The target is a DUF1492 domain-containing protein from Halanaerobiaceae, or possibly one domain of it. Its site is mostly helical, with a hydrophobic patch bordered by charged side chains.

Target sequence: MTIKAGLDNSVFRFVEHELYNYQETIKDLKEINHDDIETKSSGNLLPYDRYSSNRSYPWGSSTEDCGIDLITNKIAYRMKRTIEAIGRAKKRLDDEKKELFRLKYQKGMSWQQITIEINISRRTYYRWRDEIVYITAEEMGLC

Starting minibinder, 67 residues: MSEKEVKNLKVLLEMMVMQLFRQQYRNGISPEAEELFRKAIEVLESDASPDEVRKAIKEIKDFMNKQ

The two are predicted to dock like this:
């Protein structure tokens, strides 16, 4: 068991991975939810327009269709919980750590670029990074 | 301390599932990937042993390496 920022290494790696993917995950969930909302908001409740393609659908039996939709829904739920936890974590950050979050995880800047950009030491950079990750892990229920 | 080991392994499995899903969703989920997702979700939602979680991780890793 390896400890980083007071977290098991697996937790630290997972949290950073999801922080880096935060914007992409939000985009992906909007596309998934938009498809579902668009279908239901039409008032038709005609999933057949999406499932009953006119072709012979090799995985189109009712059981197989439910399997794929169930998998997508289960993973989307996990993604949704993840972005909600990151959102709560962001609200807990002061302005300086919010800026580090943006530069590091949204812009993908290196520690060398960031320390110059916002005029902080390398030690301060890692201290703030560790705090962002720890707060996010707390909101995810991983510590 | 197998409970903590299983927890940490499940965190890694979750990461692998998320990575595979991002890869597959845009390009269409293959039948092999669908089976991997089903198995992984079952492991994540069950009282799985460390070996069961490690197996699920390895299967996803092997699939992603073939791509």
């Amino acid at each position: 068991m390896t400890i980083k920022a007071g977290l098991d290494n697996s937790v630290f790696r997972f949290v950073e991975h999801e922080l880096y993917n935060y914007q992409e995950t939000i985009k992906d969930l909007k596309e998934i939810n938009h498809d579902d909302i668009e279908t239901k908001s039409s008032g038709n409740l005609l999933p057949y327009d999406r499932y009953s393609s006119n072709r012979s659908y090799p995985w189109g039996s009712s059981t197989e269709d439910c399997g794929i939709d169930l998998i997508t829904n289960k993973i989307a739920y996990r993604m949704k919980r993840t972005i909600e936890a990151i959102g709560r974590a962001k609200k807990r950050l002061d302005d300086e750590k919010k800026e580090l979050f943006r530069l590091k995880y949204q812009k993908g800047m290196s520690w060398q670029q960031i320390t110059i950009e916002i005029n902080i030491s390398r030690r301060t950079y890692y201290r703030w990074r560790d705090e962002i990750v720890y707060i996010t892990a707390e909101e995810m229920g991983l510590c | 301390m197998s409970e903590k080991e299983v927890k940490n392994l499940k965190v890694l499995l979750e990461m692998m599932v998320m990575q595979l899903f991002r890869q597959q969703y845009r390009n269409g989920i293959s039948p092999e990937a669908e089976e991997l997702f089903r198995k992984a979700i079952e492991v994540l939602e069950s009282d799985a042993s460390p070996d069961e979680v490690r197996k699920a991780i390895k299967e996803i890793k092997d699939f992603m390496n073939k791509q």

Two binder helices cover the patch, which includes target residues F14, I32, I75 and M79. Below, names such as F14 always denote target residues, and binder residues are given by position. All structures and outcomes are computed predictions, unverified by experiment. Each round mutates the best design so far, called the reference, and is compared with it.

Round 1 changes F to M at position 21, where the first helix sets a ring against I32, T72, I75 and M79. Predicted engagement of the target wanes sharply. Methionine retains only I75, suggesting that the broad ring is needed to span this patch.

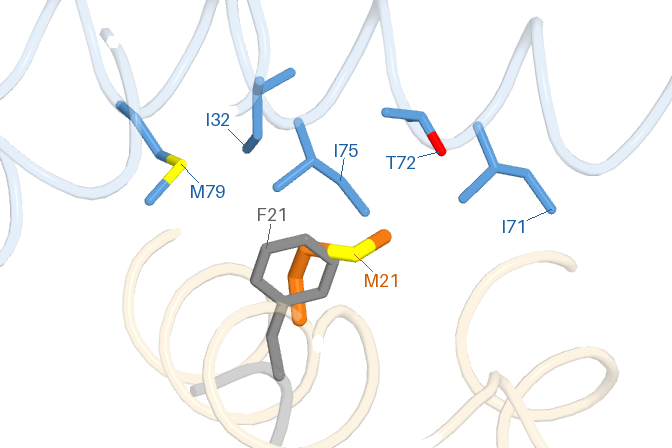
F (gray) to M (orange) at position 21, with target I32, T72, I75 and M79 in blue. Throughout, dashed lines are the polar contacts of just the one model drawn; some don't hold up in repeat predictions, and the text doesn't count them.

Round 2 combines E to A at position 14, M to Q at position 18 and E to Q at position 34. The original residues contact F14 and R78, M79, and I68 and I71, respectively. The model estimates greatly diminished binding. It cannot place the binder reliably, so no single mutation can be blamed.

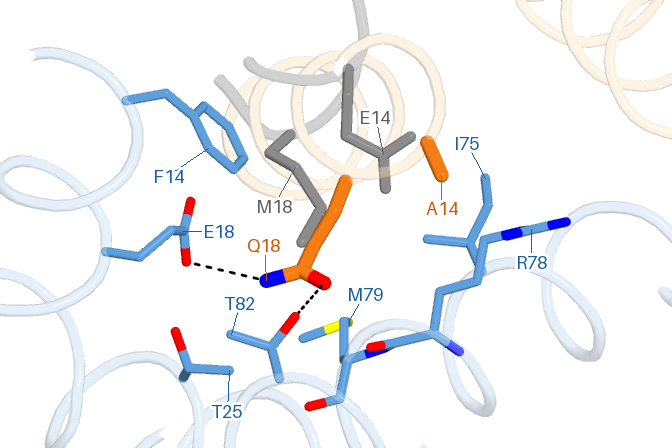
M to Q at position 18 and E to A at position 14, with target F14, R78 and M79.

Round 3 changes R to I at position 26, where arginine forms a salt bridge with D28. The likely result is worse binding. Isoleucine finds no lasting partner, and the lost charge pair may account for the decline.

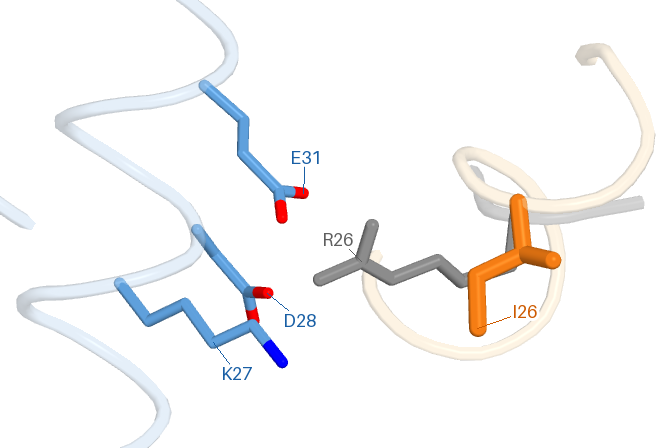
R to I at position 26, with target K27, D28 and E31.

Round 4 changes Y to R at position 25, where tyrosine rests on I32. The model flags a possible affinity gain, and the variant becomes the reference. Arginine pairs with E31, although position 26 loses its bridge to D28. A positive charge appears to suit this acidic edge.

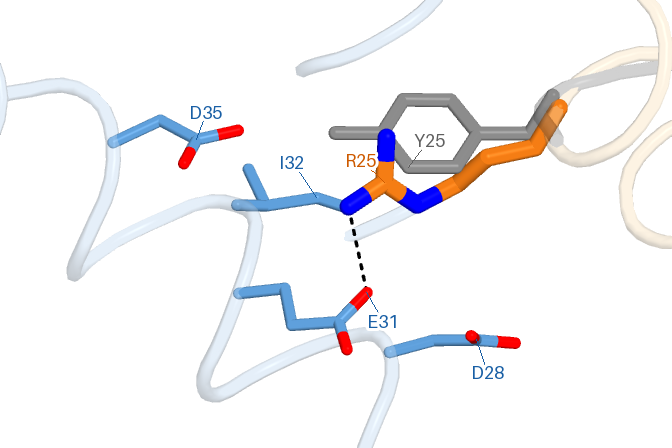
Y to R at position 25, with target D28, E31 and I32.

Round 5 combines K to R at position 4, E to V at position 14 and Q to Y at position 19. The original residues contact D8, F14 and R78, and H17, respectively. Modelled engagement falls steeply. Valine keeps only F14, while the other two make no stable contact. Losing salt bridges and a hydrogen bond together is a plausible cause, but the contributions cannot be separated.

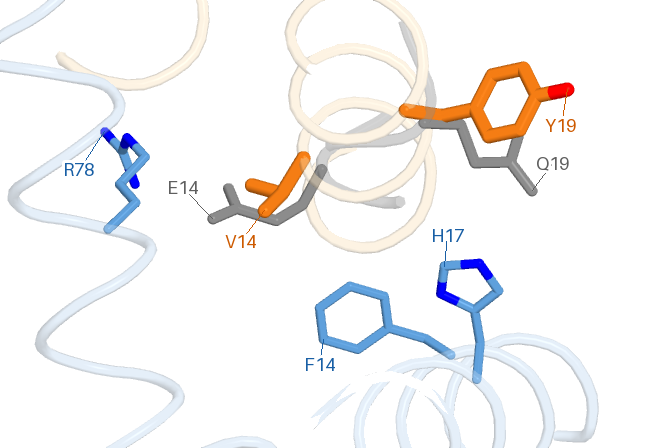
E to V at position 14 and Q to Y at position 19, with target F14, H17 and R78.

Round 6 changes E to D at position 14, where glutamate lies against F14 and R78 and pairs with the latter's charge. Estimated binding is much diminished. The shorter aspartate keeps the salt bridge but loses the packing, so charge alone seems insufficient.

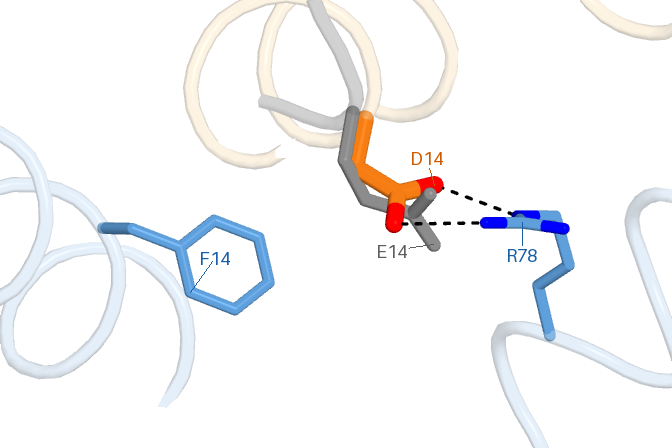
E to D at position 14, with target F14 and R78.

Round 7 changes R to E at position 25, the partner of E31. Far worse binding is expected. Glutamate sits close to the acidic D28 and E31, which probably repel it.

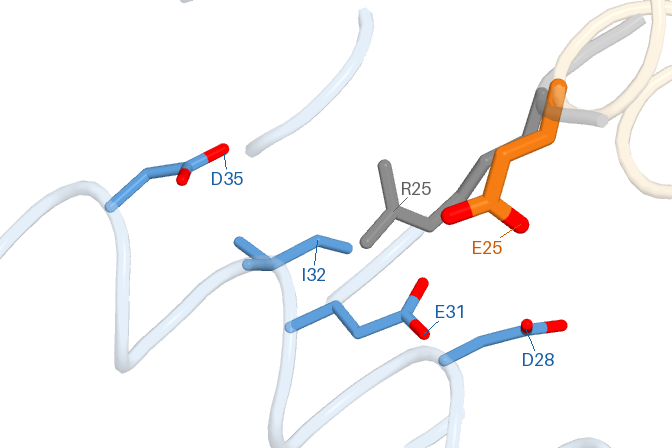
R to E at position 25, with target D28, E31 and D35.

Round 8 changes K to F at position 7, a first-helix site with no consistent target contact. The prediction points to an affinity gain, and the mutation joins the reference. The ring settles against V11 and L142, apparently extending the hydrophobic interface.

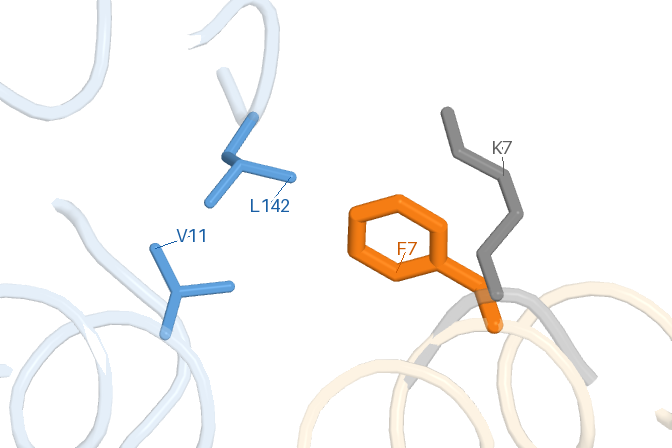
K to F at position 7, with target V11 and L142.

Round 9 changes E to D at position 45, where the second helix forms a salt bridge with K74. Predicted engagement persists essentially unchanged, and the reference stands. Aspartate pairs with R78 instead, perhaps an even exchange.

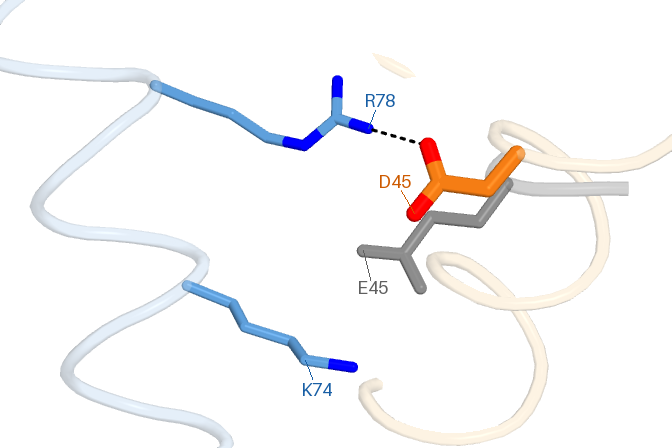
E to D at position 45, with target K74 and R78.

Round 10 changes M to L at position 15, which lies against R13, F14 and H17. The model estimates little change in binding, so methionine stays. Leucine gives up R13 but holds F14 and H17, which seems sufficient for an aliphatic side chain.

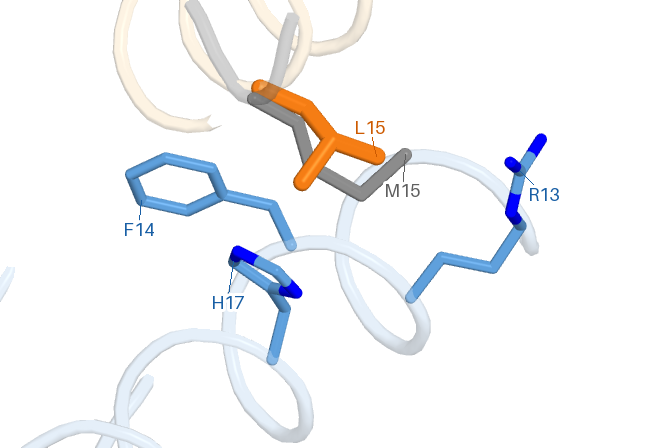
M to L at position 15, with target R13, F14 and H17.

Round 11 changes R to Q at position 26, which pairs with E24 in the current reference. No real change in binding is expected, and the mutation is not kept. Glutamine only grazes E24. That bridge appears dispensable; the loss with isoleucine in round 3 may reflect its nonpolar character or the absence then of arginine at position 25.

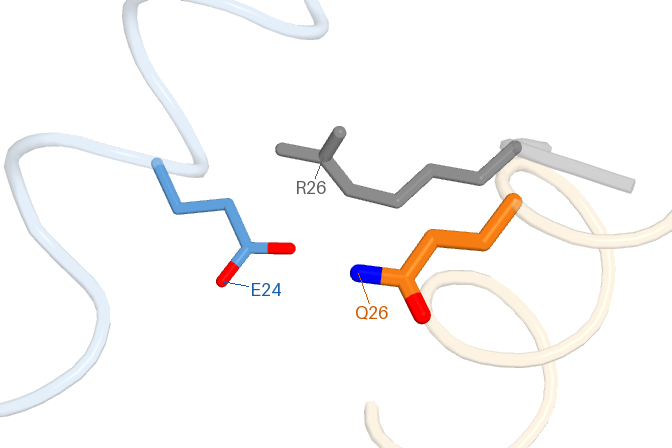
R to Q at position 26, with target E24.

Round 12 combines K to Y at position 4, N to S at position 8 and R to K at position 25. In the reference, the lysine pairs with D8, the asparagine hydrogen-bonds to D8 and S10, and the arginine now only brushes D28, E31 and I32. The set is predicted to be about neutral for affinity and is not adopted. Tyrosine makes no lasting contact, serine keeps both hydrogen bonds, and the new lysine pairs with E24 and D28. Gains and losses may cancel.

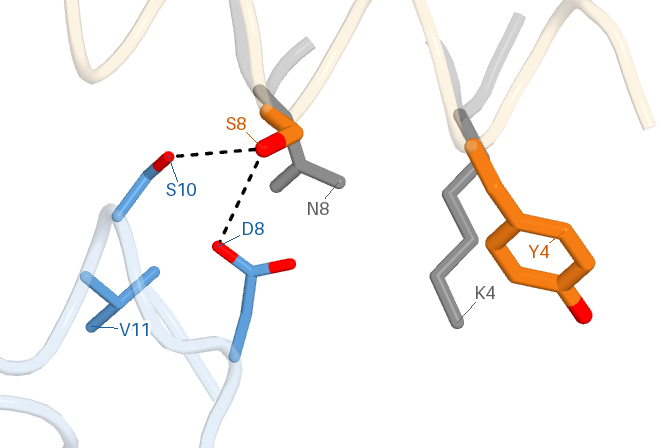
N to S at position 8 and K to Y at position 4, with target D8, S10 and V11.

Round 13 changes K to Q at position 4, the salt-bridge partner of D8. Computed engagement holds about level, and lysine stays. Glutamine hydrogen-bonds to D8, so a neutral polar contact seems adequate.

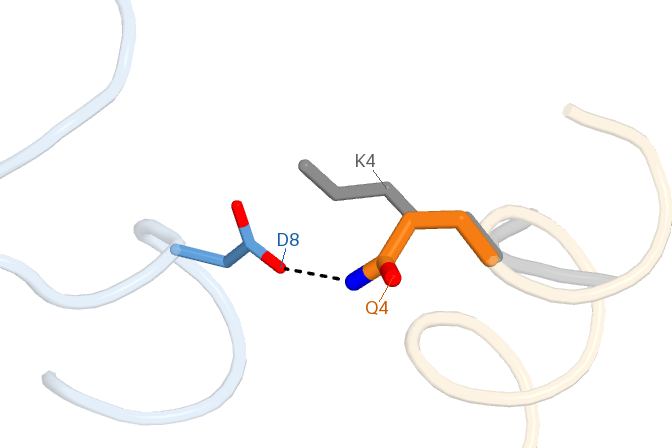
K to Q at position 4, with target D8.

Round 14 changes F to L at position 21, amid I32, T72, I75 and M79. The model estimates diminished binding. Leucine reaches I75 and M79 only. Its coverage lies between that of phenylalanine and methionine, consistent with a milder loss than in round 1.

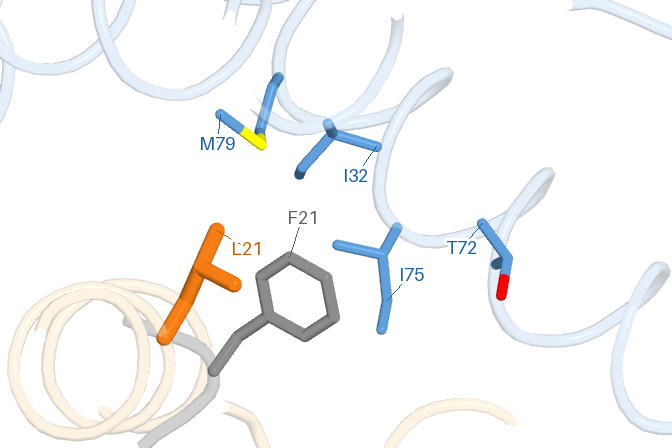
F to L at position 21, with target I32, T72, I75 and M79.

Round 15 changes R to E at position 22, where arginine pairs with E18, hydrogen-bonds to T25 and lies against N21 and M79. The prediction is far worse binding. Glutamate merely skims H17 and N21, probably because it is shorter and carries the same charge as E18.

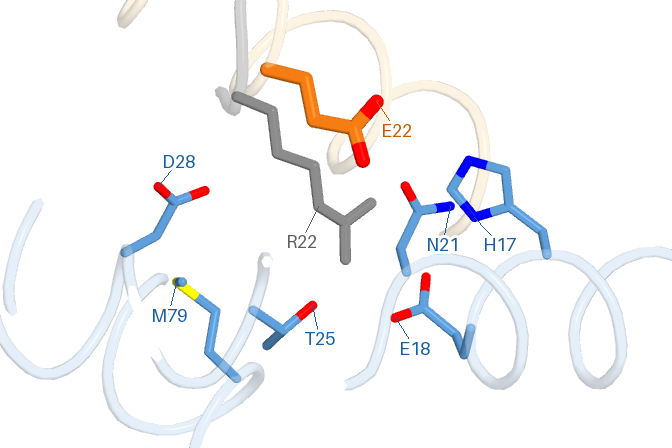
R to E at position 22, with target H17, E18, N21, T25 and M79.

Round 16 changes M to F at position 15, next to R13, F14 and H17. The model flags a large affinity loss. Like leucine, the ring keeps F14 and H17, but here position 19 loses its packing on H17 as well as its hydrogen bond. The rigid bulk may crowd its neighbours.

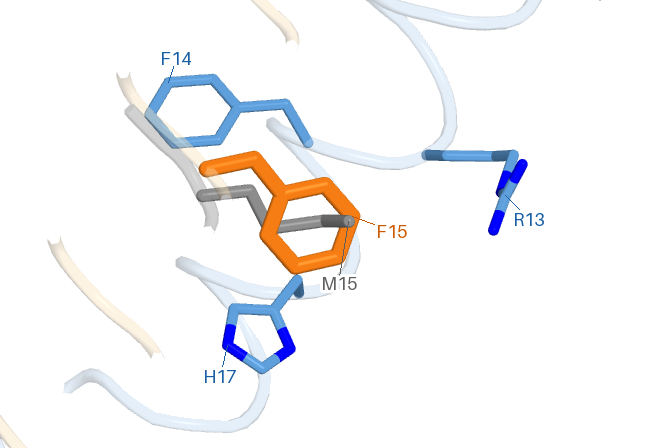
M to F at position 15, with target R13, F14 and H17.

Round 17 changes E to Q at position 14, which contacts F14 and forms a salt bridge with R78. Predicted engagement is about the same, and glutamate stays. Glutamine lies against both residues and hydrogen-bonds to R78. Taken with round 6, this suggests that length matters more than charge.

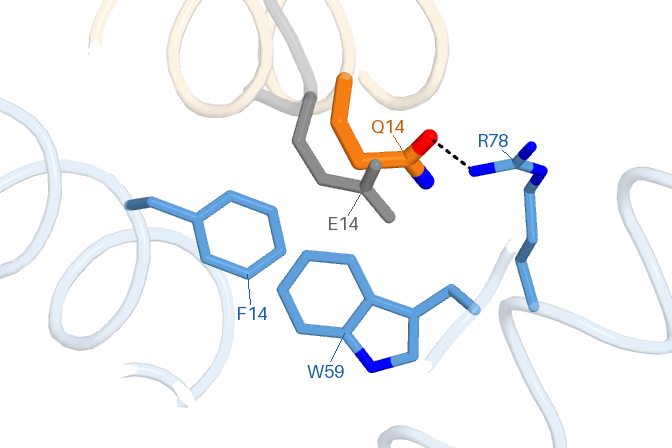
E to Q at position 14, with target F14, W59 and R78.

Round 18 combines M to F at position 18, I to F at loop position 29 and F to L at position 37 in the second helix. Beforehand, position 18 contacts R78 and M79, position 29 scarcely reaches T72, and position 37 covers I71 and I75. The model estimates boosted binding, and all three mutations are kept. The ring at position 18 adds F14, E18 and I75, the loop ring meets I68, and leucine preserves I71 and I75. Broader hydrophobic coverage is a likely reason, although no mutation is tested alone.

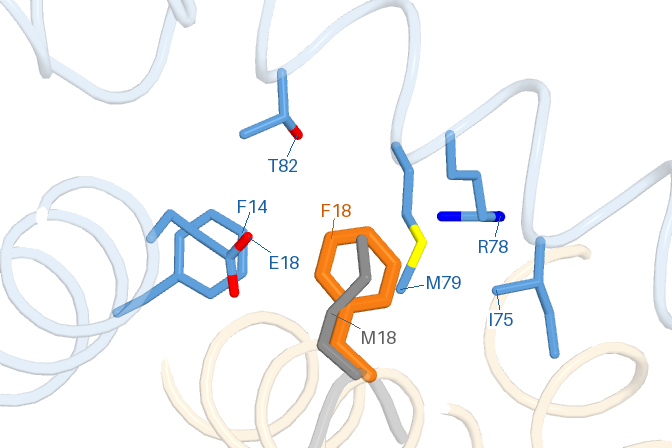
M to F at position 18, with target F14, E18, I75, R78 and M79.

The round 18 variant is the best overall and is predicted to bind far better than the start, with a confidently modelled interface. It carries K to F at position 7, M to F at position 18, Y to R at position 25, I to F at position 29 and F to L at position 37.

Final sequence: MSEKEVFNLKVLLEMMVFQLFRQQRRNGFSPEAEELLRKAIEVLESDASPDEVRKAIKEIKDFMNKQ

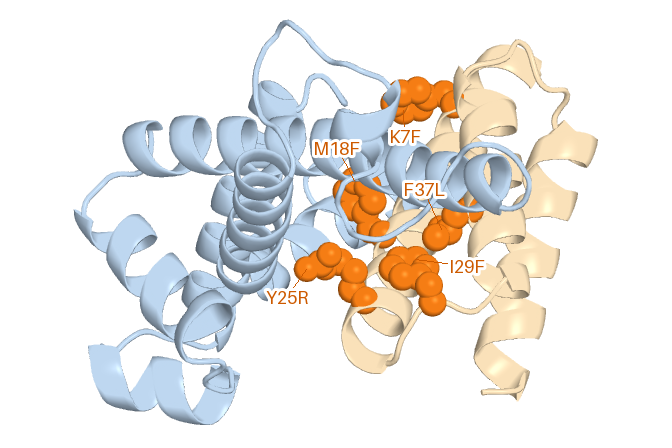
The final complex, with the target in pale blue, the binder in pale orange and the mutated side chains as orange spheres.

The predictions favor a binder whose first helix carries most of the interface, with phenylalanine at position 21 spanning I32, T72, I75 and M79, and another at position 7 covering V11 and L142. Phenylalanines at positions 18 and 29 with leucine at position 37 are favored as a set. Around this core, the model prefers arginine at position 22 for E18, a positive residue at position 25 near D28 and E31, glutamate or glutamine at position 14 to reach F14 and R78, and methionine or leucine at position 15. Positions 4, 26 and 45 tolerate the single polar substitutions tried. The predictions argue against acidic residues at positions 22 and 25, smaller aliphatic residues at position 21, a shortened side chain at position 14, phenylalanine at position 15 and, at least in the starting design, isoleucine at position 26.